Mutating an antibody Fv against a Streptomyces ANTAR domain-containing protein

The target, an ANTAR domain-containing protein from Streptomyces: MAAAPELEVVQVLADAAALGLQNRRAYTRCRTLSGQLQEALSSRVRIEQAKGMLAERWGVRADQAFVALRQYARRRRLALDRAAGMVIEGAAADAELRREIDEGPEGPAWSPGHQGV

The starting Fv: VH: DVQLQESGPSLVKPSQTLSLTCSVTGDSIARRLNSWIRKFPGNRLEYMGYVDYMGDTNYNPSLKSRISITRDTSKNQYYLDLNSVTTEDTATYYCANRGGVYWGQGTLVTVSA VL: DIVLTQSPATLSVTPGNSVSLSCRASQSVNEILHWYQQKSHESPRLLIKYTTERNSGIPSRFSGSGSGTDFTLSINSVETEDFGMYFCQQRQGNPYTFGGGTKLEIK

Here is the predicted structure of the unmutated complex.
Amino acid sequence: MAAAPELEVVQVLADAAALGLQNRRAYTRCRTLSGQLQEALSSRVRIEQAKGMLAERWGVRADQAFVALRQYARRRRLALDRAAGMVIEGAAADAELRREIDEGPEGPAWSPGHQGV
Amino acid sequence: DVQLQESGPSLVKPSQTLSLTCSVTGDSIARRLNSWIRKFPGNRLEYMGYVDYMGDTNYNPSLKSRISITRDTSKNQYYLDLNSVTTEDTATYYCANRGGVYWGQGTLVTVSA
Amino acid sequence: DIVLTQSPATLSVTPGNSVSLSCRASQSVNEILHWYQQKSHESPRLLIKYTTERNSGIPSRFSGSGSGTDFTLSINSVETEDFGMYFCQQRQGNPYTFGGGTKLEIK
Repeated sequence: MAAAPELEVVQVLADAAALGLQNRRAYTRCRTLSGQLQEALSSRVRIEQAKGMLAERWGVRADQAFVALRQYARRRRLALDRAAGMVIEGAAADAELRREIDEGPEGPAWSPGHQGV
Repeated sequence: DVQLQESGPSLVKPSQTLSLTCSVTGDSIARRLNSWIRKFPGNRLEYMGYVDYMGDTNYNPSLKSRISITRDTSKNQYYLDLNSVTTEDTATYYCANRGGVYWGQGTLVTVSA
Repeated sequence: DIVLTQSPATLSVTPGNSVSLSCRASQSVNEILHWYQQKSHESPRLLIKYTTERNSGIPSRFSGSGSGTDFTLSINSVETEDFGMYFCQQRQGNPYTFGGGTKLEIK
């Protein structure tokens, strides 16, 4: 019979270490998810701000402004968030953005972007 | 390829509703801003408004609640209703889309008792 | 409303000469300014969009320039088919508005 008290102590330490690793992993996952959520929220806020600026500037509905922003981003192969940032900063030309509304999309099977994206 | 054609009455009495149809061939109105413009005697052009690809409208504020622009995508047509007309609404009415790339031929509507 | 003032009201020119038509906006239209031609008994024809871009099929003798509030349509070597009315339009703000027009006529 090996020293049973010593074996129980080793087992308790192993259990504590395993729990500590699980807690660290859970914390890291939570921190990563929190950062990803904050980035998504910040991106959404910039997109909504750009939509509002264009809608106000042009006297159009926010949905139309969104179509302009999305098509501009697609044509320039930009993330929608980057295109929104360019609008906020005044780096995007109004004429180029406006063309997307005035002339409409050229491809087949077009639909308005949905707000959840 | 793309053609727009206005149709409707050429004479309307004061206080009545002016109703016009724009028929479109060669393109789907479902993907466009579809507009109405009018030209008064004396060569003054006025943008009246549009119906967008969601079916929502944007009107010239000067026309307030007198104007209605609607569409029927299954017929590829869109419409103008102007209520409570007066002689000052006498004009040539145009439908247009794609930012003014395509126009109908125009139809003269005279408002007279 | 954004007011567009076109000048001159009438411009008489001998074919072969060049002309410039002016459009001035009451406030900036951020280059969202278009030029139309309308001949007698015809619909408006889009010539120039977004200040400088010729519409498809428009001859190269037509060109546009300007920015902010001051815009110009230039017709190099006017041809007999060019006579008629010319309108500018802004689509920067609601309502969209047109200028009062310039009549180009033979001298």

The site took in a helical stretch and turn from Arg57 to Val67, a heavily charged helix from Asp94 to Glu103, and the loop running on to the target's C-terminus. Binder residues carry H: or L: for the heavy or light chain, numbered sequentially along each, and unprefixed residues are the target's. Nothing here was made or tested, so all structures and binding effects are predictions. Each design was built on the best one so far, called the reference.

1. Mutating L:glutamine 92 to glutamate improved predicted binding. The glutamine, in CDR-L3, had only grazed the target, whereas the glutamate formed a salt bridge with Arg57 and a hydrogen bond with Trp58. The two side chains are almost the same shape, so the gain probably came from putting a negative charge beside an arginine. This became the reference.

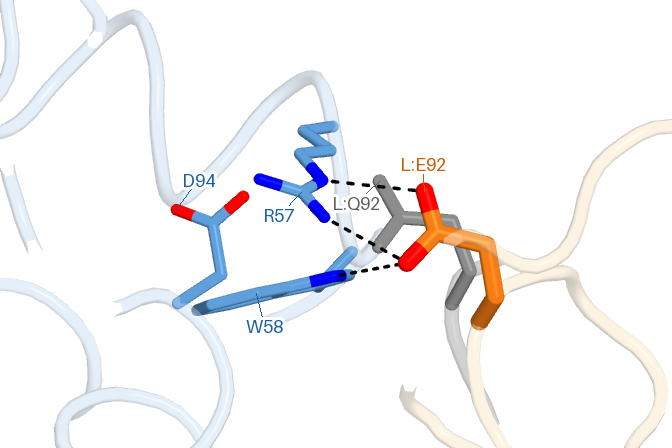
L:glutamine 92 to glutamate near Arg57, Trp58 and Asp94, with the old side chain gray, the new one orange and target residues blue. Here and below, any dashes link polar atoms that lie close in one sampled model; the text counts only contacts that most of the models share.

2. It would seem that H:tyrosine 53 to histidine, H:arginine 98 to alanine and L:arginine 91 to lysine together left predicted affinity far lower. In the reference, H:Tyr53 lay against Val67, L:Arg91 made a salt bridge with Asp102, and H:Arg98 hardly reached the target. The variant could not be placed reliably, so there were no new contacts to assign blame from.

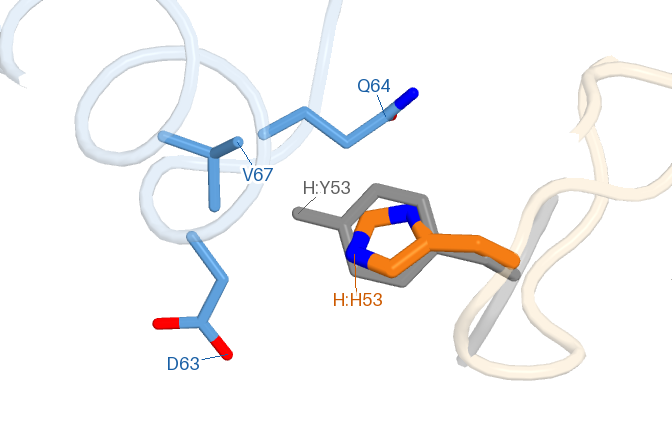
H:tyrosine 53 to histidine, overlaid on the earlier design's pose, with Asp63, Gln64 and Val67.

3. With H:leucine 33 to serine and L:lysine 49 to arginine, the binder was predicted to hold the target much less firmly. The leucine had rested on Ile101, and the framework lysine had paired with Glu103. No dependable binding mode emerged. Serine gives up a nonpolar surface while arginine keeps the charge, making position 33 the likelier, though unproven, cause.

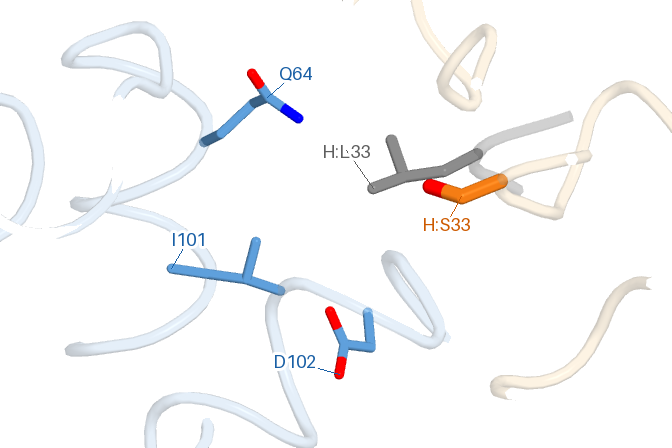
H:leucine 33 to serine, with Gln64, Ile101 and Asp102.

4. In the variant with H:serine 28 to alanine and L:isoleucine 32 to valine, computed recognition was far poorer than in the reference. The serine had only brushed Trp110, while the isoleucine had leaned on Arg98. Each mutation removes just one non-hydrogen atom, and with the complex left uncertain, the contacts did not explain so large a drop.

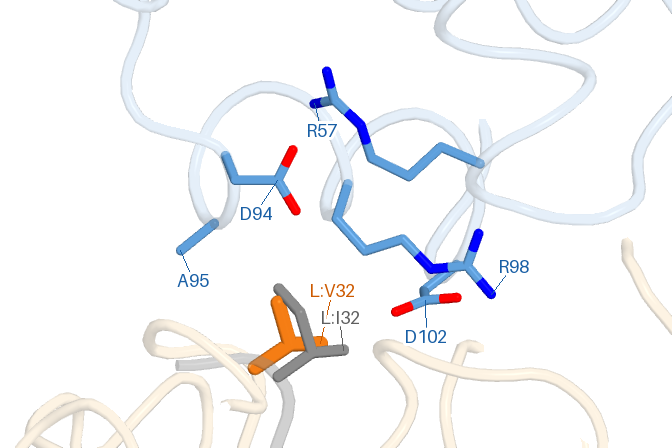
L:isoleucine 32 to valine, with Arg57, Asp94, Ala95, Arg98 and Asp102.

5. Combining H:serine 28 with a change to tyrosine and H:arginine 31 to tryptophan gave a stronger predicted binder. Both positions are in CDR-H1, facing the target's terminal loop. Where serine had barely reached, H:Tyr28 packed against Pro108 and Trp110 and hydrogen-bonded to the Ser111 backbone. H:Trp31 covered Pro105 through Pro108, where arginine had rested on Gly107 alone. Flat aromatic rings suit prolines and the exposed backbone of glycine, which plausibly explains the pair's gain. Both were carried forward in the new reference.

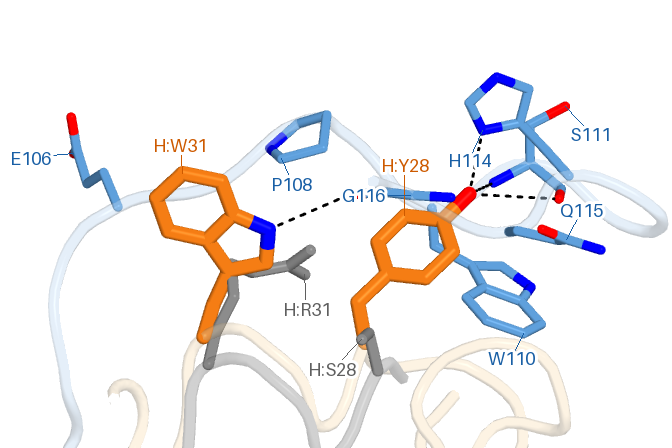
H:arginine 31 to tryptophan and H:serine 28 to tyrosine, with Glu106, Pro108, Trp110, Ser111 and His114 to Gly116.

6. Modelling H:tyrosine 28 to tryptophan, H:tyrosine 50 to glycine and H:arginine 98 to phenylalanine gave impaired binding. H:Trp28 kept Pro108 and Trp110, added Gly116 and moved the backbone hydrogen bond from Ser111 to Ala109. H:Phe98 lay on Glu103 as the arginine had. The clearest loss was in CDR-H2, where glycine gave up both the packing and the hydrogen bond of H:Tyr50 with Gln64, although it may not have been the only cost.

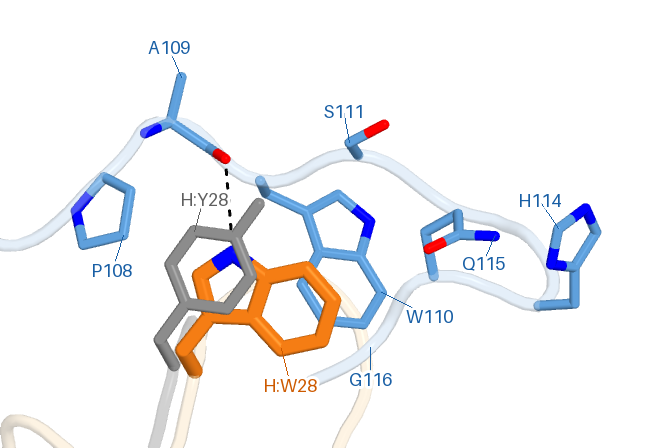
H:tyrosine 28 to tryptophan, with Pro108 to Ser111 and His114 to Gly116.

7. H:tyrosine 28 to methionine with H:leucine 33 to lysine appeared to leave computed affinity much lower. Methionine kept Trp110 but lost Pro108 and the Ser111 hydrogen bond. The lysine turned leucine's packing on Asp102 into a salt bridge, but also brought its positive charge close to Arg98. That repulsion may have offset the new pairing while the hold on the loop weakened.

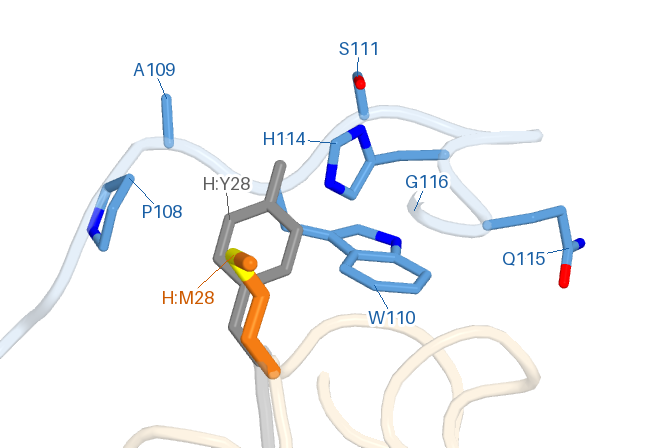
H:tyrosine 28 to methionine, with Pro108 to Ser111 and His114 to Gly116.

8. With H:tyrosine 28 to histidine and H:tyrosine 53 to threonine, the modelled hold on the target was far weaker. Two large rings were replaced at once, one on Pro108 and Trp110, the other spanning Val67, Gly104 and Pro105. The smaller side chains may have been unable to cover those surfaces, but no trustworthy pose was available to check.

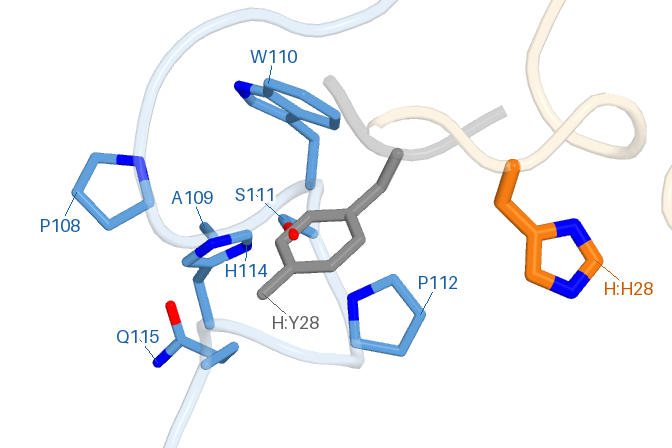
H:tyrosine 28 to histidine, with Pro108 to Pro112, His114 and Gln115.

9. With only H:tyrosine 28 to glutamine, predicted recognition was poorer than in the reference. Glutamine found no lasting contact in place of those with Pro108, Trp110 and Ser111, and H:Trp31 slipped off Glu106. This single mutation showed that the tyrosine mattered in its own right, and suggested that a flexible polar group was no substitute for its ring.

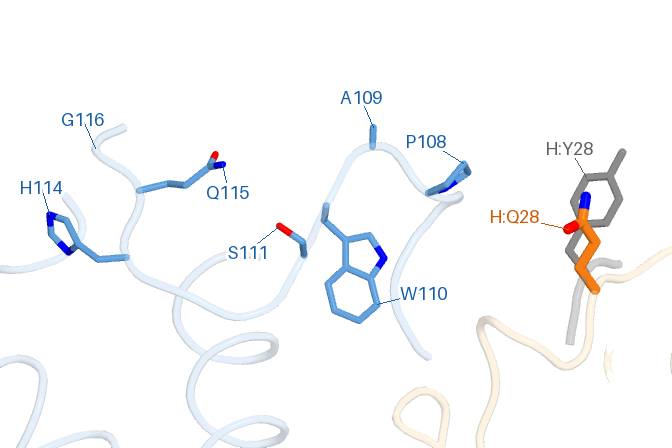
H:tyrosine 28 to glutamine, with Pro108 to Ser111 and His114 to Gly116.

10. H:glycine 26 to phenylalanine, H:arginine 98 to lysine and L:glutamate 53 to aspartate gave a predicted binder about as effective as the reference. The phenylalanine reached Trp110, which glycine had scarcely met, and the lysine stayed on Glu103. The shorter aspartate lost the salt bridge with Arg99, and H:Tyr50 lost its hydrogen bond to Gln64. Gains and losses may have cancelled, and the reference stayed.

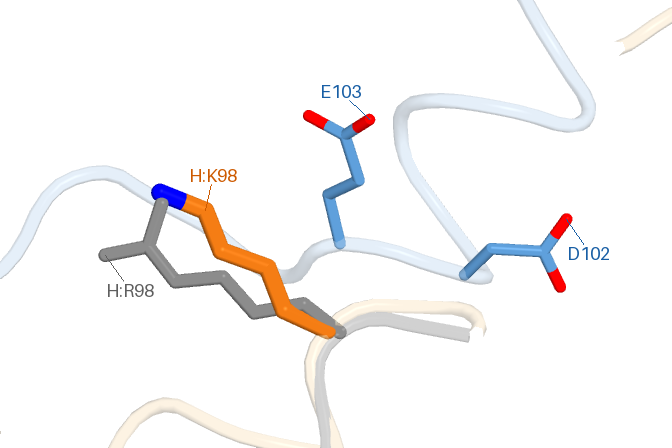
H:arginine 98 to lysine, with Asp102 and Glu103.

11. The prediction for H:methionine 54 to tyrosine, H:arginine 98 to tyrosine and L:isoleucine 32 to glutamine was severely impaired binding. The original residues had lain against Asp63, Glu103 and Arg98 respectively, and the variant had no convincing pose. As in design 4, a large drop accompanied replacement of L:Ile32, but both times other mutations came along.

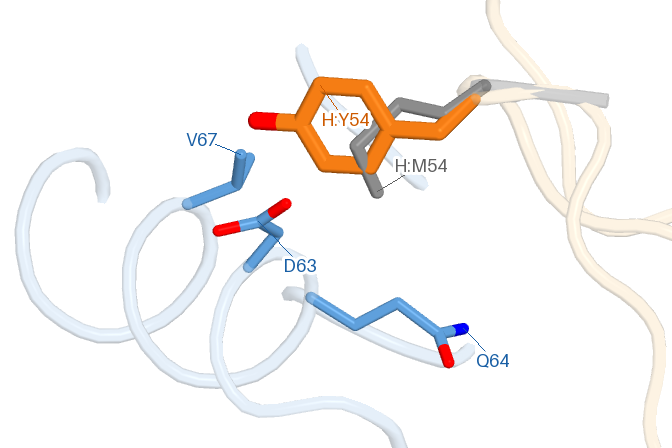
H:methionine 54 to tyrosine, with Asp63, Gln64 and Val67.

12. H:glycine 26 to phenylalanine, H:tyrosine 28 to methionine and H:arginine 32 to serine seemed to leave predicted affinity far lower. H:Phe26 and H:Met28 both met Trp110, and the methionine reached Gln115, but tyrosine's contacts with Pro108 and Ser111 went. Serine lost the arginine's hydrogen bonds to the backbone of Glu103 and Pro105. H:Arg98 picked those up, apparently without making good the changes in CDR-H1.

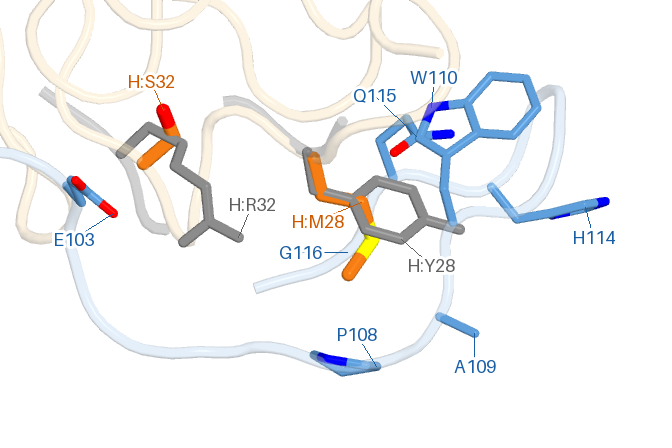
H:tyrosine 28 to methionine and H:arginine 32 to serine, with Glu103, Pro108 to Trp110 and His114 to Gly116.

13. With H:arginine 32 to lysine, H:aspartate 56 to tyrosine and H:valine 101 to proline, the binder was expected to hold the target far less firmly. The arginine had bonded to the target's backbone, the aspartate had paired with Arg61, and the valine had made little contact. The pose was too uncertain to interpret. Lysine offers fewer hydrogen bonds than arginine, and proline could have distorted CDR-H3.

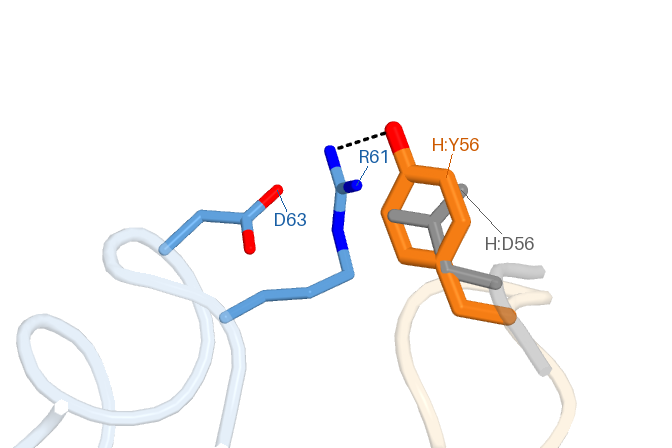
H:aspartate 56 to tyrosine, with Arg61 and Asp63.

14. In the variant with H:methionine 54 to leucine, H:aspartate 56 to asparagine and L:tyrosine 50 to phenylalanine, predicted recognition improved over the reference. Leucine kept Asp63 and added Val67. The aspartate had paired with Arg61 but sat near the like-charged Asp63; asparagine gave up the salt bridge, stayed against Arg61 and hydrogen-bonded to Asp63. L:Phe50 lost the hydrogen bond to Asp102 but still covered Ala95, Arg98 and Arg99. Relieved repulsion and better nonpolar packing may both have helped, and all three mutations entered the new reference.

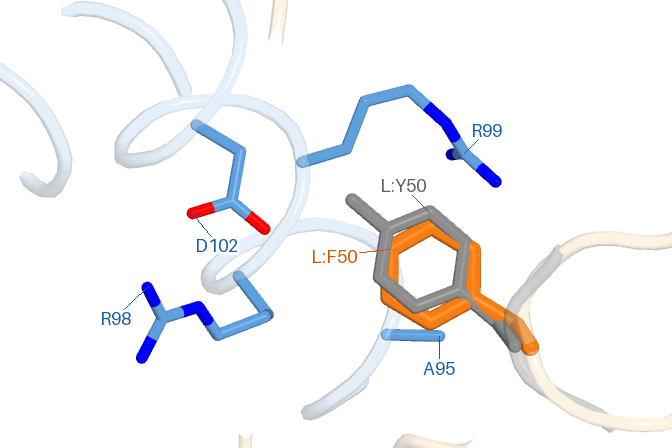
L:tyrosine 50 to phenylalanine, with Ala95, Arg98, Arg99 and Asp102.

15. H:alanine 30 to leucine, H:leucine 33 to isoleucine and H:glycine 99 to histidine made a much weaker predicted binder. H:Leu30 gained packing on Val117, and H:Ile33 stayed on Asp102. H:His99 also touched Asp102, but glycine's backbone-to-backbone hydrogen bond with it disappeared, as did the packing of H:Arg98 on Glu103. CDR-H3 may have needed glycine to approach the helix that closely.

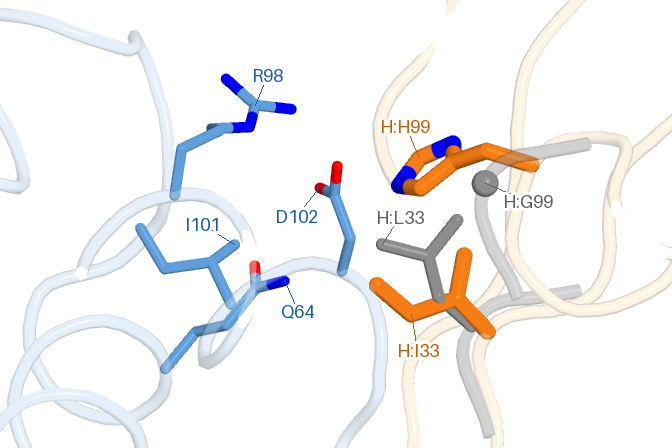
H:leucine 33 to isoleucine and H:glycine 99 to histidine, with Gln64, Arg98, Ile101 and Asp102.

16. Modelling H:glycine 26 to methionine, L:lysine 49 to threonine and L:asparagine 94 to threonine showed essentially unaltered binding. The methionine added packing on Trp110, and L:Thr49 removed a positive charge near Arg99, but L:Thr94 lost asparagine's hydrogen bond to the Trp58 backbone. These effects may have balanced, and none of the mutations was kept.

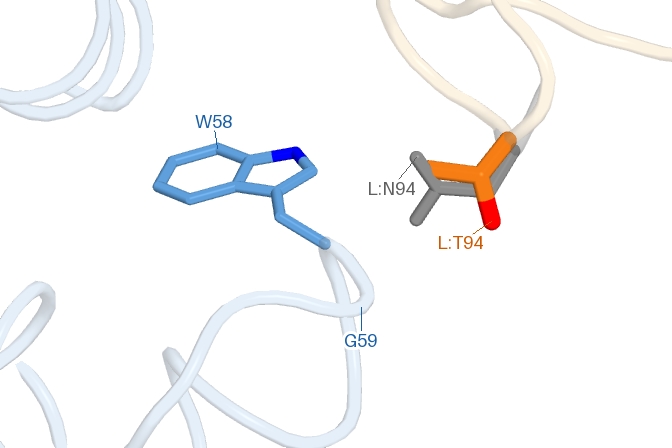
L:asparagine 94 to threonine, with Trp58 and Gly59.

Design 14 was the best overall, with a confidently modelled interface and far better predicted binding than the start. It carried L:Glu92, H:Tyr28, H:Trp31, H:Leu54, H:Asn56 and L:Phe50.

Its sequence: VH: DVQLQESGPSLVKPSQTLSLTCSVTGDYIAWRLNSWIRKFPGNRLEYMGYVDYLGNTNYNPSLKSRISITRDTSKNQYYLDLNSVTTEDTATYYCANRGGVYWGQGTLVTVSA VL: DIVLTQSPATLSVTPGNSVSLSCRASQSVNEILHWYQQKSHESPRLLIKFTTERNSGIPSRFSGSGSGTDFTLSINSVETEDFGMYFCQQREGNPYTFGGGTKLEIK

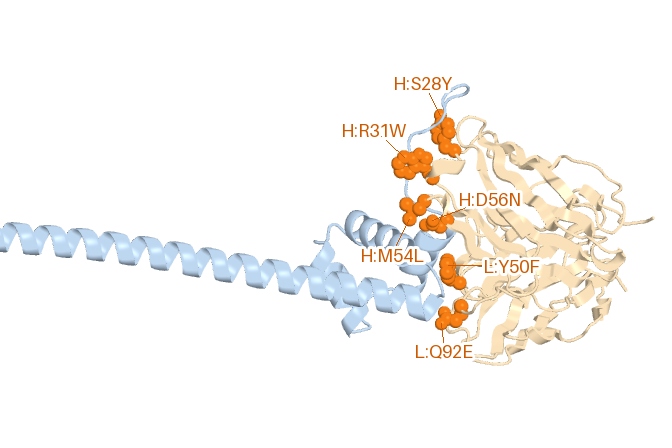
The final complex, with the target pale blue, the binder pale orange and side chains that differ from the start as orange spheres.

On the terminal loop, the predictions favored aromatic rings, H:Tyr28 and H:Trp31, with H:Arg32 bonding to the backbone. Around Arg57 to Val67, they favored the acidic L:Glu92 at Arg57, neutral H:Asn56 between Arg61 and Asp63, nonpolar H:Leu54, and tyrosines at H:50 and H:53. Along the charged helix, the best design used H:Leu33, L:Ile32 and L:Phe50 for packing, L:Arg91 to pair with Asp102, and H:Gly99 for a close backbone approach.

The predictions argued against trading H:Tyr28 for a flexible side chain. More tentatively, since those mutations came in groups, they argued against shrinking the CDR-H2 tyrosines, replacing H:Arg32, H:Leu33, L:Ile32 or H:Gly99, or adding a charge where opposite target charges sit side by side. Extra bulk at H:26 reached Trp110, but no design carrying it was predicted to bind better.